# Side-chain swaps in an antibody Fv against a 3'-5' exonuclease

Target, a 3'-5' exonuclease from Pseudomonadota: MDVPTLYLVDIECAALPEAGDDGAVCMLAPGLYLVESGLSRSRLYHAWKRRHVPTRLLVAPLREAPKCKGMAPGALTWLCARGYR

Starting Fv, with heavy (HC) and light (LC) chains each numbered sequentially: VH: QVQLVQSGAEVKKPGSSVKVSCKASGGSSDFDAAHWVRQAPGQGLEYLGYIRPNLGQTNYNEKFKGRVTITADKSTSTAYMELSSLRSEDTAVYYCARYLRSDDDSYDEYWGQGTMVTVSS VL: DVVMTQSPLSLPVTLGQPASISCRSSQSVINFDGVNKMYWFQQRPGQSPRRLIYKASNRASGVPDRFSGSGSGTDFTLKISRVEAEDVGVYYCMQSRHFPFTFGQGTKLEIK

Modelled complex:
Amino acid sequence: MDVPTLYLVDIECAALPEAGDDGAVCMLAPGLYLVESGLSRSRLYHAWKRRHVPTRLLVAPLREAPKCKGMAPGALTWLCARGYR
Amino acid sequence: QVQLVQSGAEVKKPGSSVKVSCKASGGSSDFDAAHWVRQAPGQGLEYLGYIRPNLGQTNYNEKFKGRVTITADKSTSTAYMELSSLRSEDTAVYYCARYLRSDDDSYDEYWGQGTMVTVSS
Amino acid sequence: DVVMTQSPLSLPVTLGQPASISCRSSQSVINFDGVNKMYWFQQRPGQSPRRLIYKASNRASGVPDRFSGSGSGTDFTLKISRVEAEDVGVYYCMQSRHFPFTFGQGTKLEIK
Repeated sequence: MDVPTLYLVDIECAALPEAGDDGAVCMLAPGLYLVESGLSRSRLYHAWKRRHVPTRLLVAPLREAPKCKGMAPGALTWLCARGYR
Repeated sequence: QVQLVQSGAEVKKPGSSVKVSCKASGGSSDFDAAHWVRQAPGQGLEYLGYIRPNLGQTNYNEKFKGRVTITADKSTSTAYMELSSLRSEDTAVYYCARYLRSDDDSYDEYWGQGTMVTVSS
Repeated sequence: DVVMTQSPLSLPVTLGQPASISCRSSQSVINFDGVNKMYWFQQRPGQSPRRLIYKASNRASGVPDRFSGSGSGTDFTLKISRVEAEDVGVYYCMQSRHFPFTFGQGTKLEIK
């Protein structure tokens, strides 16, 4: 029983992803996201690259939930709803 | 060789609480998640919840609404499940399962031996 | 909660013959990233469960290649190409797409 990995994603592209899709994307700021995914880092990177055709893309797994200040509304709610402290 | 060892069988009265431990030994102790599953005698498997200690994440099956608490102690590589307000329907073998990512695309999953909890007056 | 329905619930098989177990979910278990959040577990008599298959079709480490999983979305199958004596036990499907995670009822495999 694996649990999805929490990723930090930074992206620059013409149409930035919207928060609130069915798995798993929380916008922290324009172009900065938390993403829960069962994909490996490499597979998640390539999926986002194909889907969004970005000029810049960073995908990094997190070992701890982030500490945040001044992020987009709903970020704390998204974390709490998924059982992060 | 990784092993998960659970605490011993318990007999409890209705209305009391039980806390089952699950200790990992042998090999790496940096597990990603600990899951708890139970099995009533002669019945199937039922999921209770999980903890990811590094992420500070817990999720509980709402069926157990406020009765289940899952914790972990990273220094001893031990996960705990506490079930309160026990009922006869809670009589079951309680299993822990722990999960270790072995590389980008694969996972090793380990199971404890189970802990029988009997709830009777 | 997502209901997982296994068929058959009892599966007597002649040693050396194939076996097939069906699992149907009440909701799709495929994530937006294309991953089927579907597992198969084996529980031998008197033992803890053991993961056989993850992501619908991937064999877990140490699982013999006579075990295979297939399907997507709502309909899944576990196959054993040639049943051996050590395969006796109960087989469970499980989904982890929707919380709480849920198991099928179990399929008891036994040798005729």

None of these antibodies has been made or assayed, so every structure and binding effect here is a prediction.

## HC E109V + LC F32H

HC E109, in CDR-H3, hydrogen-bonds to the backbone of target M1, while LC F32, in CDR-L1, rests against target D22. As far as predicted binding goes, the pair is detrimental, and the starting Fv remains the current lead. The mutant has no reliable docked structure. Valine cannot make glutamate's side-chain hydrogen bond, but either swap could be responsible.

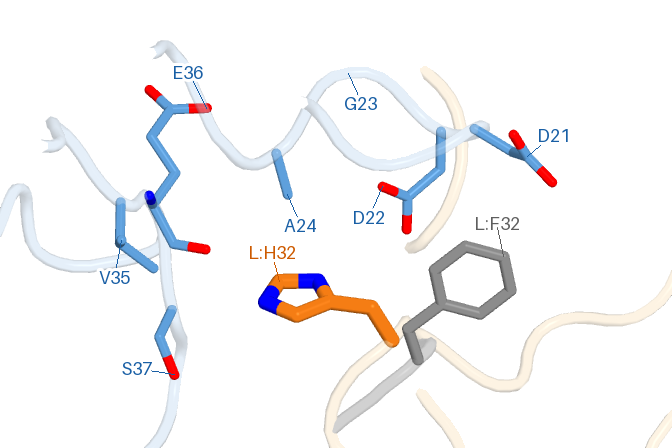
LC F32H, old side chain in gray and new in orange, with target residues including D21, D22 and S37 in blue. Only one of the repeated predictions is pictured each time, with dashes for its possible hydrogen bonds; the discussion ignores those that don't recur across predictions.

## LC N31S+F32S

In CDR-L1, LC N31 has no lasting contact with the target, and the LC F32 ring lies against target D22. When both serines are introduced, the modelled complex is tighter, and this mutant becomes the current lead. LC S32 hydrogen-bonds to target D22, while LC S31 stays unengaged. A hydroxyl probably suits a carboxylate better than a nonpolar ring does, although LC S31 could also contribute through loop shape.

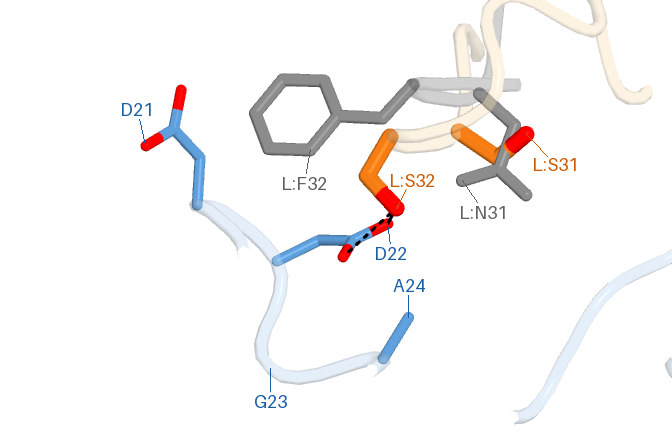
LC N31S+F32S with target D21, D22, G23 and A24.

## LC S96G

LC S96, in CDR-L3, only grazes target D2. Under this swap, predicted affinity holds roughly steady, so the current lead stays. Glycine makes no persistent contact. LC K55 gains a salt bridge to target D2, while LC Y39 loses its contact with target M1 and its bond to the D2 backbone. These changes may cancel out.

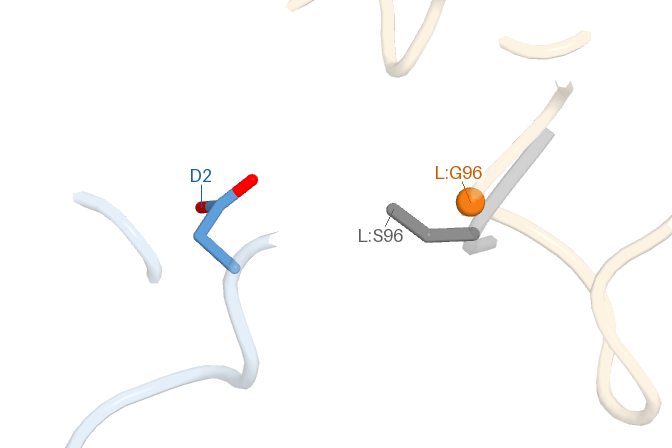
LC S96G beside target D2.

## HC A33D

HC A33, in CDR-H1, brushes target V3. The prediction marks aspartate here as affinity-reducing, and it is dropped. No dependable binding geometry emerges, but a charge beside a hydrophobic valine would plausibly have to shed water without gaining a partner.

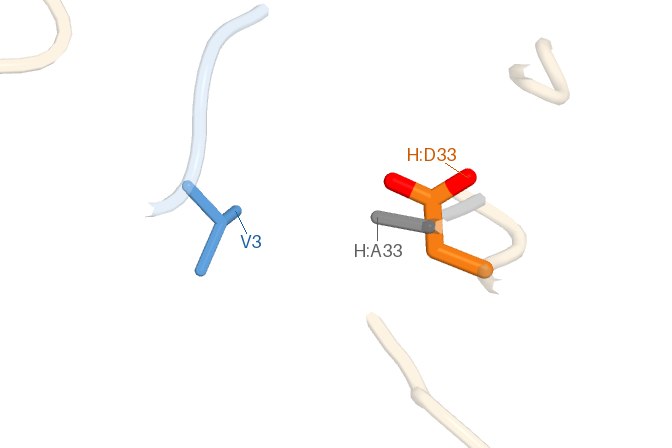
HC A33D beside target V3.

## LC D33M

LC D33, in CDR-L1, hydrogen-bonds to target S37 and leans on target L39. Bottom line on methionine: much poorer predicted binding, so aspartate stays. The mutant cannot be placed on the target with confidence. A short hydrogen-bond acceptor probably fits here in a way that a longer, nonpolar chain cannot.

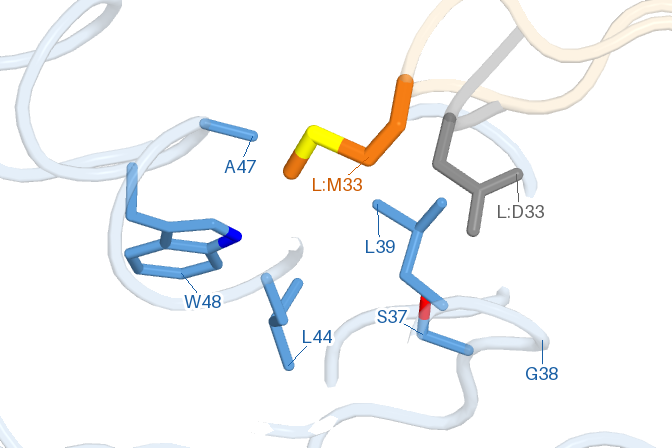
LC D33M with target S37, G38, L39 and nearby residues.

## HC G56R

HC G56, in CDR-H2, makes a main-chain hydrogen bond with the backbone of target R85. For binding the target, arginine is predicted to be beneficial, and it joins the current lead. The backbone bond survives, and the new side chain lies against target R85, while HC Y99 loses contact with target D2. Since both arginines are positive, the gain more likely comes from added contact surface than from their charges.

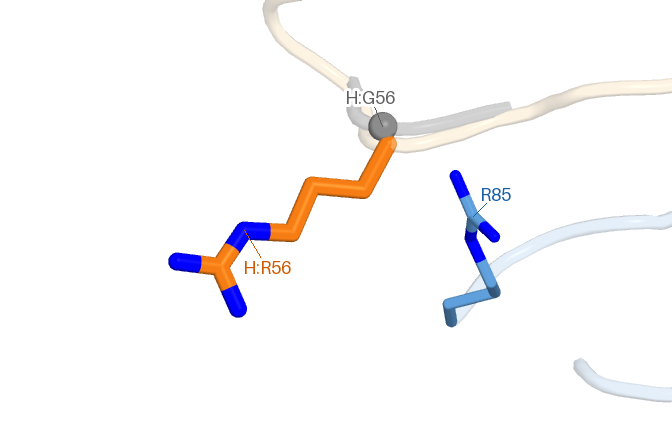
HC G56R beside target R85.

## HC T58I

HC T58, also in CDR-H2, bonds backbone to backbone with target G83. With isoleucine introduced, the computed complex is about as tight as before, and the swap is not kept. The bond remains, HC I58 touches target R85, and HC Y99 regains target D2. The extra contacts bring no clear benefit, suggesting that this position works mainly through its backbone.

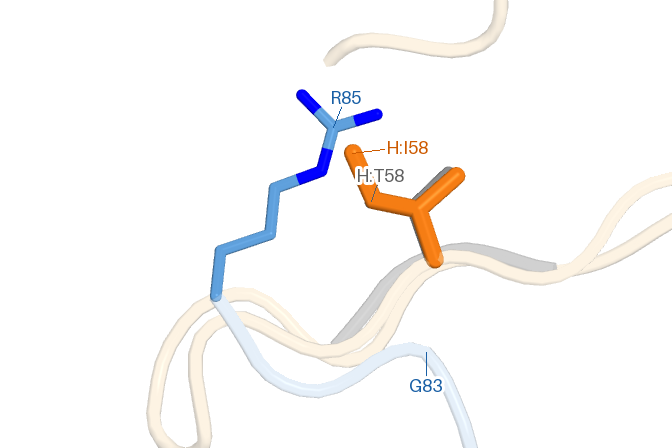
HC T58I with target G83 and R85.

## HC Y107W + LC S96E

HC Y107, in CDR-H3, sits against target D2, which LC S96 just reaches. Under the two swaps, expected affinity goes down, and neither is retained. HC W107 still contacts target D2. LC E96 touches target M1 and D2 and bonds to the D2 backbone, but brings its negative charge close to that aspartate. Repulsion may outweigh the gains, which include LC K55 bonds to target D2 and G38, though the bulkier tryptophan could also be at fault.

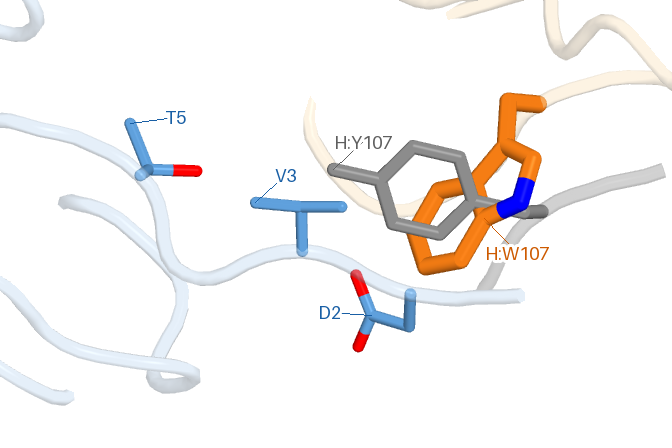
HC Y107W with target D2, V3 and T5.

## HC Q57W

HC Q57, in CDR-H2, hydrogen-bonds to the backbone of target R82 and nestles against target G83 and Y84. Tryptophan is predicted to be strongly affinity-reducing, so the current lead stands. There is no trustworthy complex to inspect, but the rigid indole may be too large for a spot that holds a slim amide.

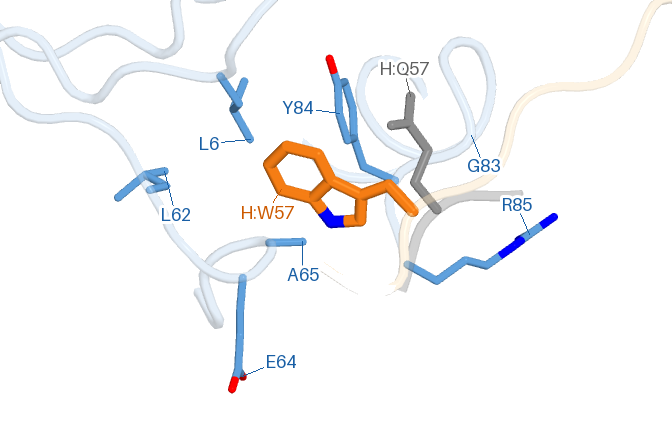
HC Q57W with target residues including G83, Y84 and R85.

## HC A97M

HC A97, at the base of CDR-H3, makes only glancing contact with target M1. The bottom line is poorer modelled binding, and alanine stays. HC M97 does press against target M1, and HC Y99 picks up target D2. However, HC D30 loses its salt bridge to target R63, and HC D105 its hydrogen bond to target S40. The added bulk may shift how the Fv sits.

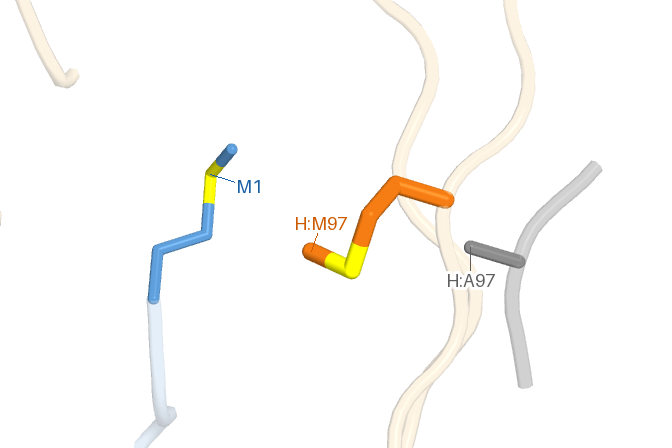
HC A97M beside target M1.

## HC R52F

HC R52, in CDR-H2, lies along target V3 and hydrogen-bonds to target Y84 and the P4 backbone. As far as computed binding goes, phenylalanine is highly detrimental and is discarded. The mutant's placement on the target is uncertain. A phenyl ring might cover the valine, but it cannot donate those hydrogen bonds, which probably explains the loss.

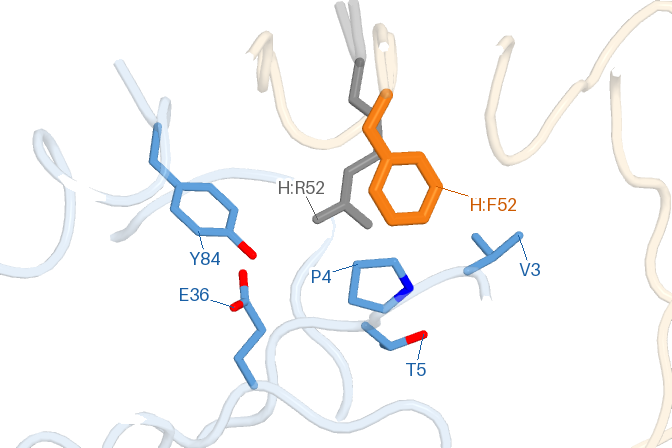
HC R52F with target V3, P4, T5, E36 and Y84.

## HC H35V+T58N

HC H35, in CDR-H1, touches target M1 and bonds to its backbone, while HC T58 pairs with the target G83 backbone. When both swaps go in, the predicted complex is weaker, leaving the current lead unchanged.

HC V35 still touches target M1 but loses the hydrogen bond, and HC Y47 loses that methionine too. HC N58 keeps its backbone bond and adds a hydrogen bond to target R85, while HC N59 lets go of target R82. A looser hold on target M1 is a plausible cause, though the two swaps cannot be separated.

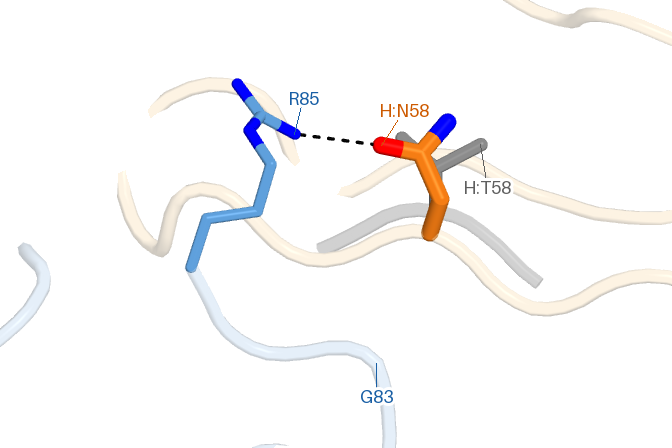
HC T58N with target G83 and R85.

## LC K37W

LC K37, in CDR-L1, forms a salt bridge with target D2. Under this swap, predicted affinity goes up sharply, and the mutant becomes the current lead. LC W37 spreads across target D2, V3, P4 and G38, and LC V35 now meets target G38 and L39. Some heavy-chain contacts go, including the salt bridge from HC D30 to target R63.

The broad ring probably helps by spanning two target segments at once. Target D2 also still has charged partners in LC R51 and K55, which may make the old lysine dispensable.

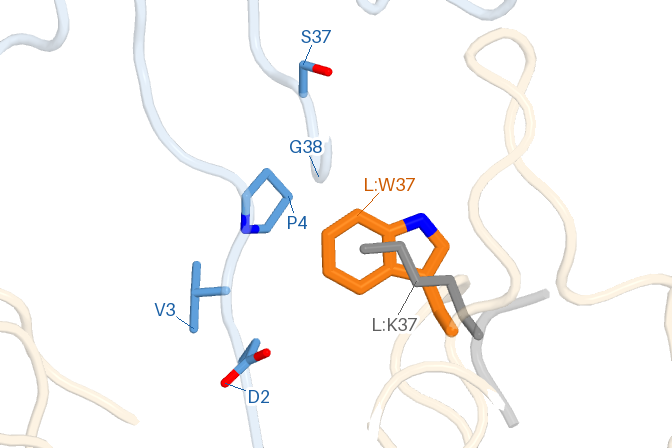
LC K37W with target D2, V3, P4, S37 and G38.

## HC T58L + LC Y54F

HC T58 holds target G83 through its main chain, and framework residue LC Y54 skims target D2. Together the swaps are computed to be about affinity-neutral, and neither is carried forward. Both contacts persist, although HC D105 leaves target S40 and LC F41 leaves target M1. This again fits a backbone role for HC position 58.

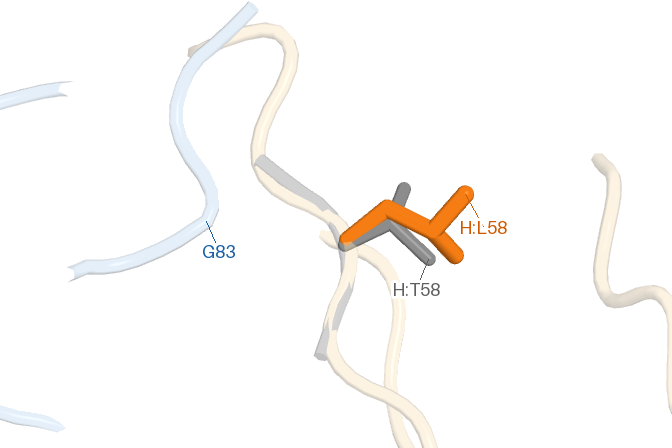
HC T58L beside target G83.

## LC S32N

In the current lead, LC S32 touches target D21 and hydrogen-bonds to its backbone and to target D22. Bottom line on asparagine: predicted binding is essentially unaffected, so serine stays. LC N32 gives up target D21 but keeps the bonds to target D22 and settles against it. Either small polar side chain seems adequate.

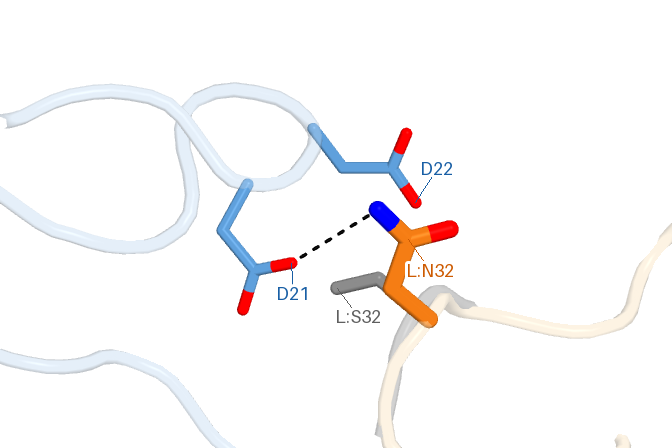
LC S32N with target D21 and D22.

## HC L55I

HC L55, in CDR-H2, fits against target L62, R63, E64 and Y84. For modelled binding, isoleucine is detrimental, and leucine is retained. HC I55 keeps those neighbors, adding target L6 and a backbone bond to target R63. Meanwhile, HC R52 loses its bond to target Y84, and HC N54 and R56 both lose target A65. Branching closer to the backbone may distort the loop enough to outweigh the local gains.

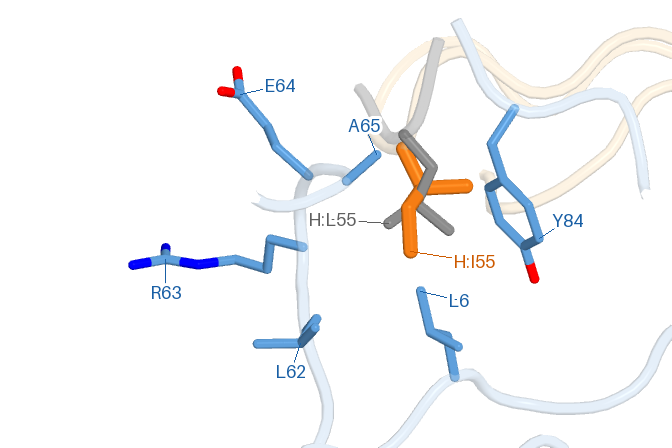
HC L55I with target L6, L62, R63, E64, A65 and Y84.

## HC G56R + LC N31S+F32S+K37W

This combination is the best of the series, with a confidently modelled interface and far better predicted binding than the starting Fv.

Its sequence: VH: QVQLVQSGAEVKKPGSSVKVSCKASGGSSDFDAAHWVRQAPGQGLEYLGYIRPNLRQTNYNEKFKGRVTITADKSTSTAYMELSSLRSEDTAVYYCARYLRSDDDSYDEYWGQGTMVTVSS VL: DVVMTQSPLSLPVTLGQPASISCRSSQSVISSDGVNWMYWFQQRPGQSPRRLIYKASNRASGVPDRFSGSGSGTDFTLKISRVEAEDVGVYYCMQSRHFPFTFGQGTKLEIK

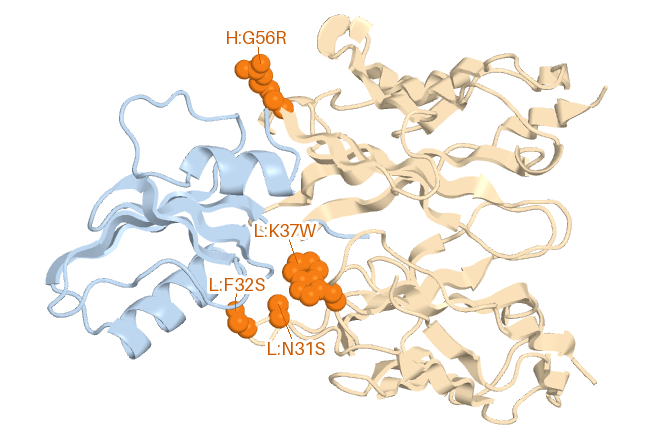
The whole complex, target in pale blue and Fv in pale orange, with HC G56R + LC N31S+F32S+K37W as orange spheres.

## What this target wants from a binder

The predictions favor a close fit around the target's N-terminal residues. Target M1 is surrounded by HC Y47 and W111 and LC Y39, F41 and M94, while HC H35, Y99 and E109 bond to its backbone. Next to it, a broad aromatic at LC 37 covers target D2 through P4, with positive LC R51 and K55 serving the aspartate. Alanine is preferred over aspartate at HC 33 and over methionine at HC 97, and an acid at LC 96 is suspect.

In CDR-H2, they favor arginine's hydrogen-bond donors at HC 52, leucine at HC 55, arginine's long side chain at HC 56 and a slender glutamine at HC 57. HC 58 is more tolerant. In CDR-L1, they favor a small polar residue at LC 32 facing target D22, seen here alongside LC S31, and aspartate at LC 33 facing target S37.

The main thing to avoid is replacing the hydrogen-bonding side chains of HC R52, HC Q57 or LC D33 with largely nonpolar ones, which brings the steepest predicted losses.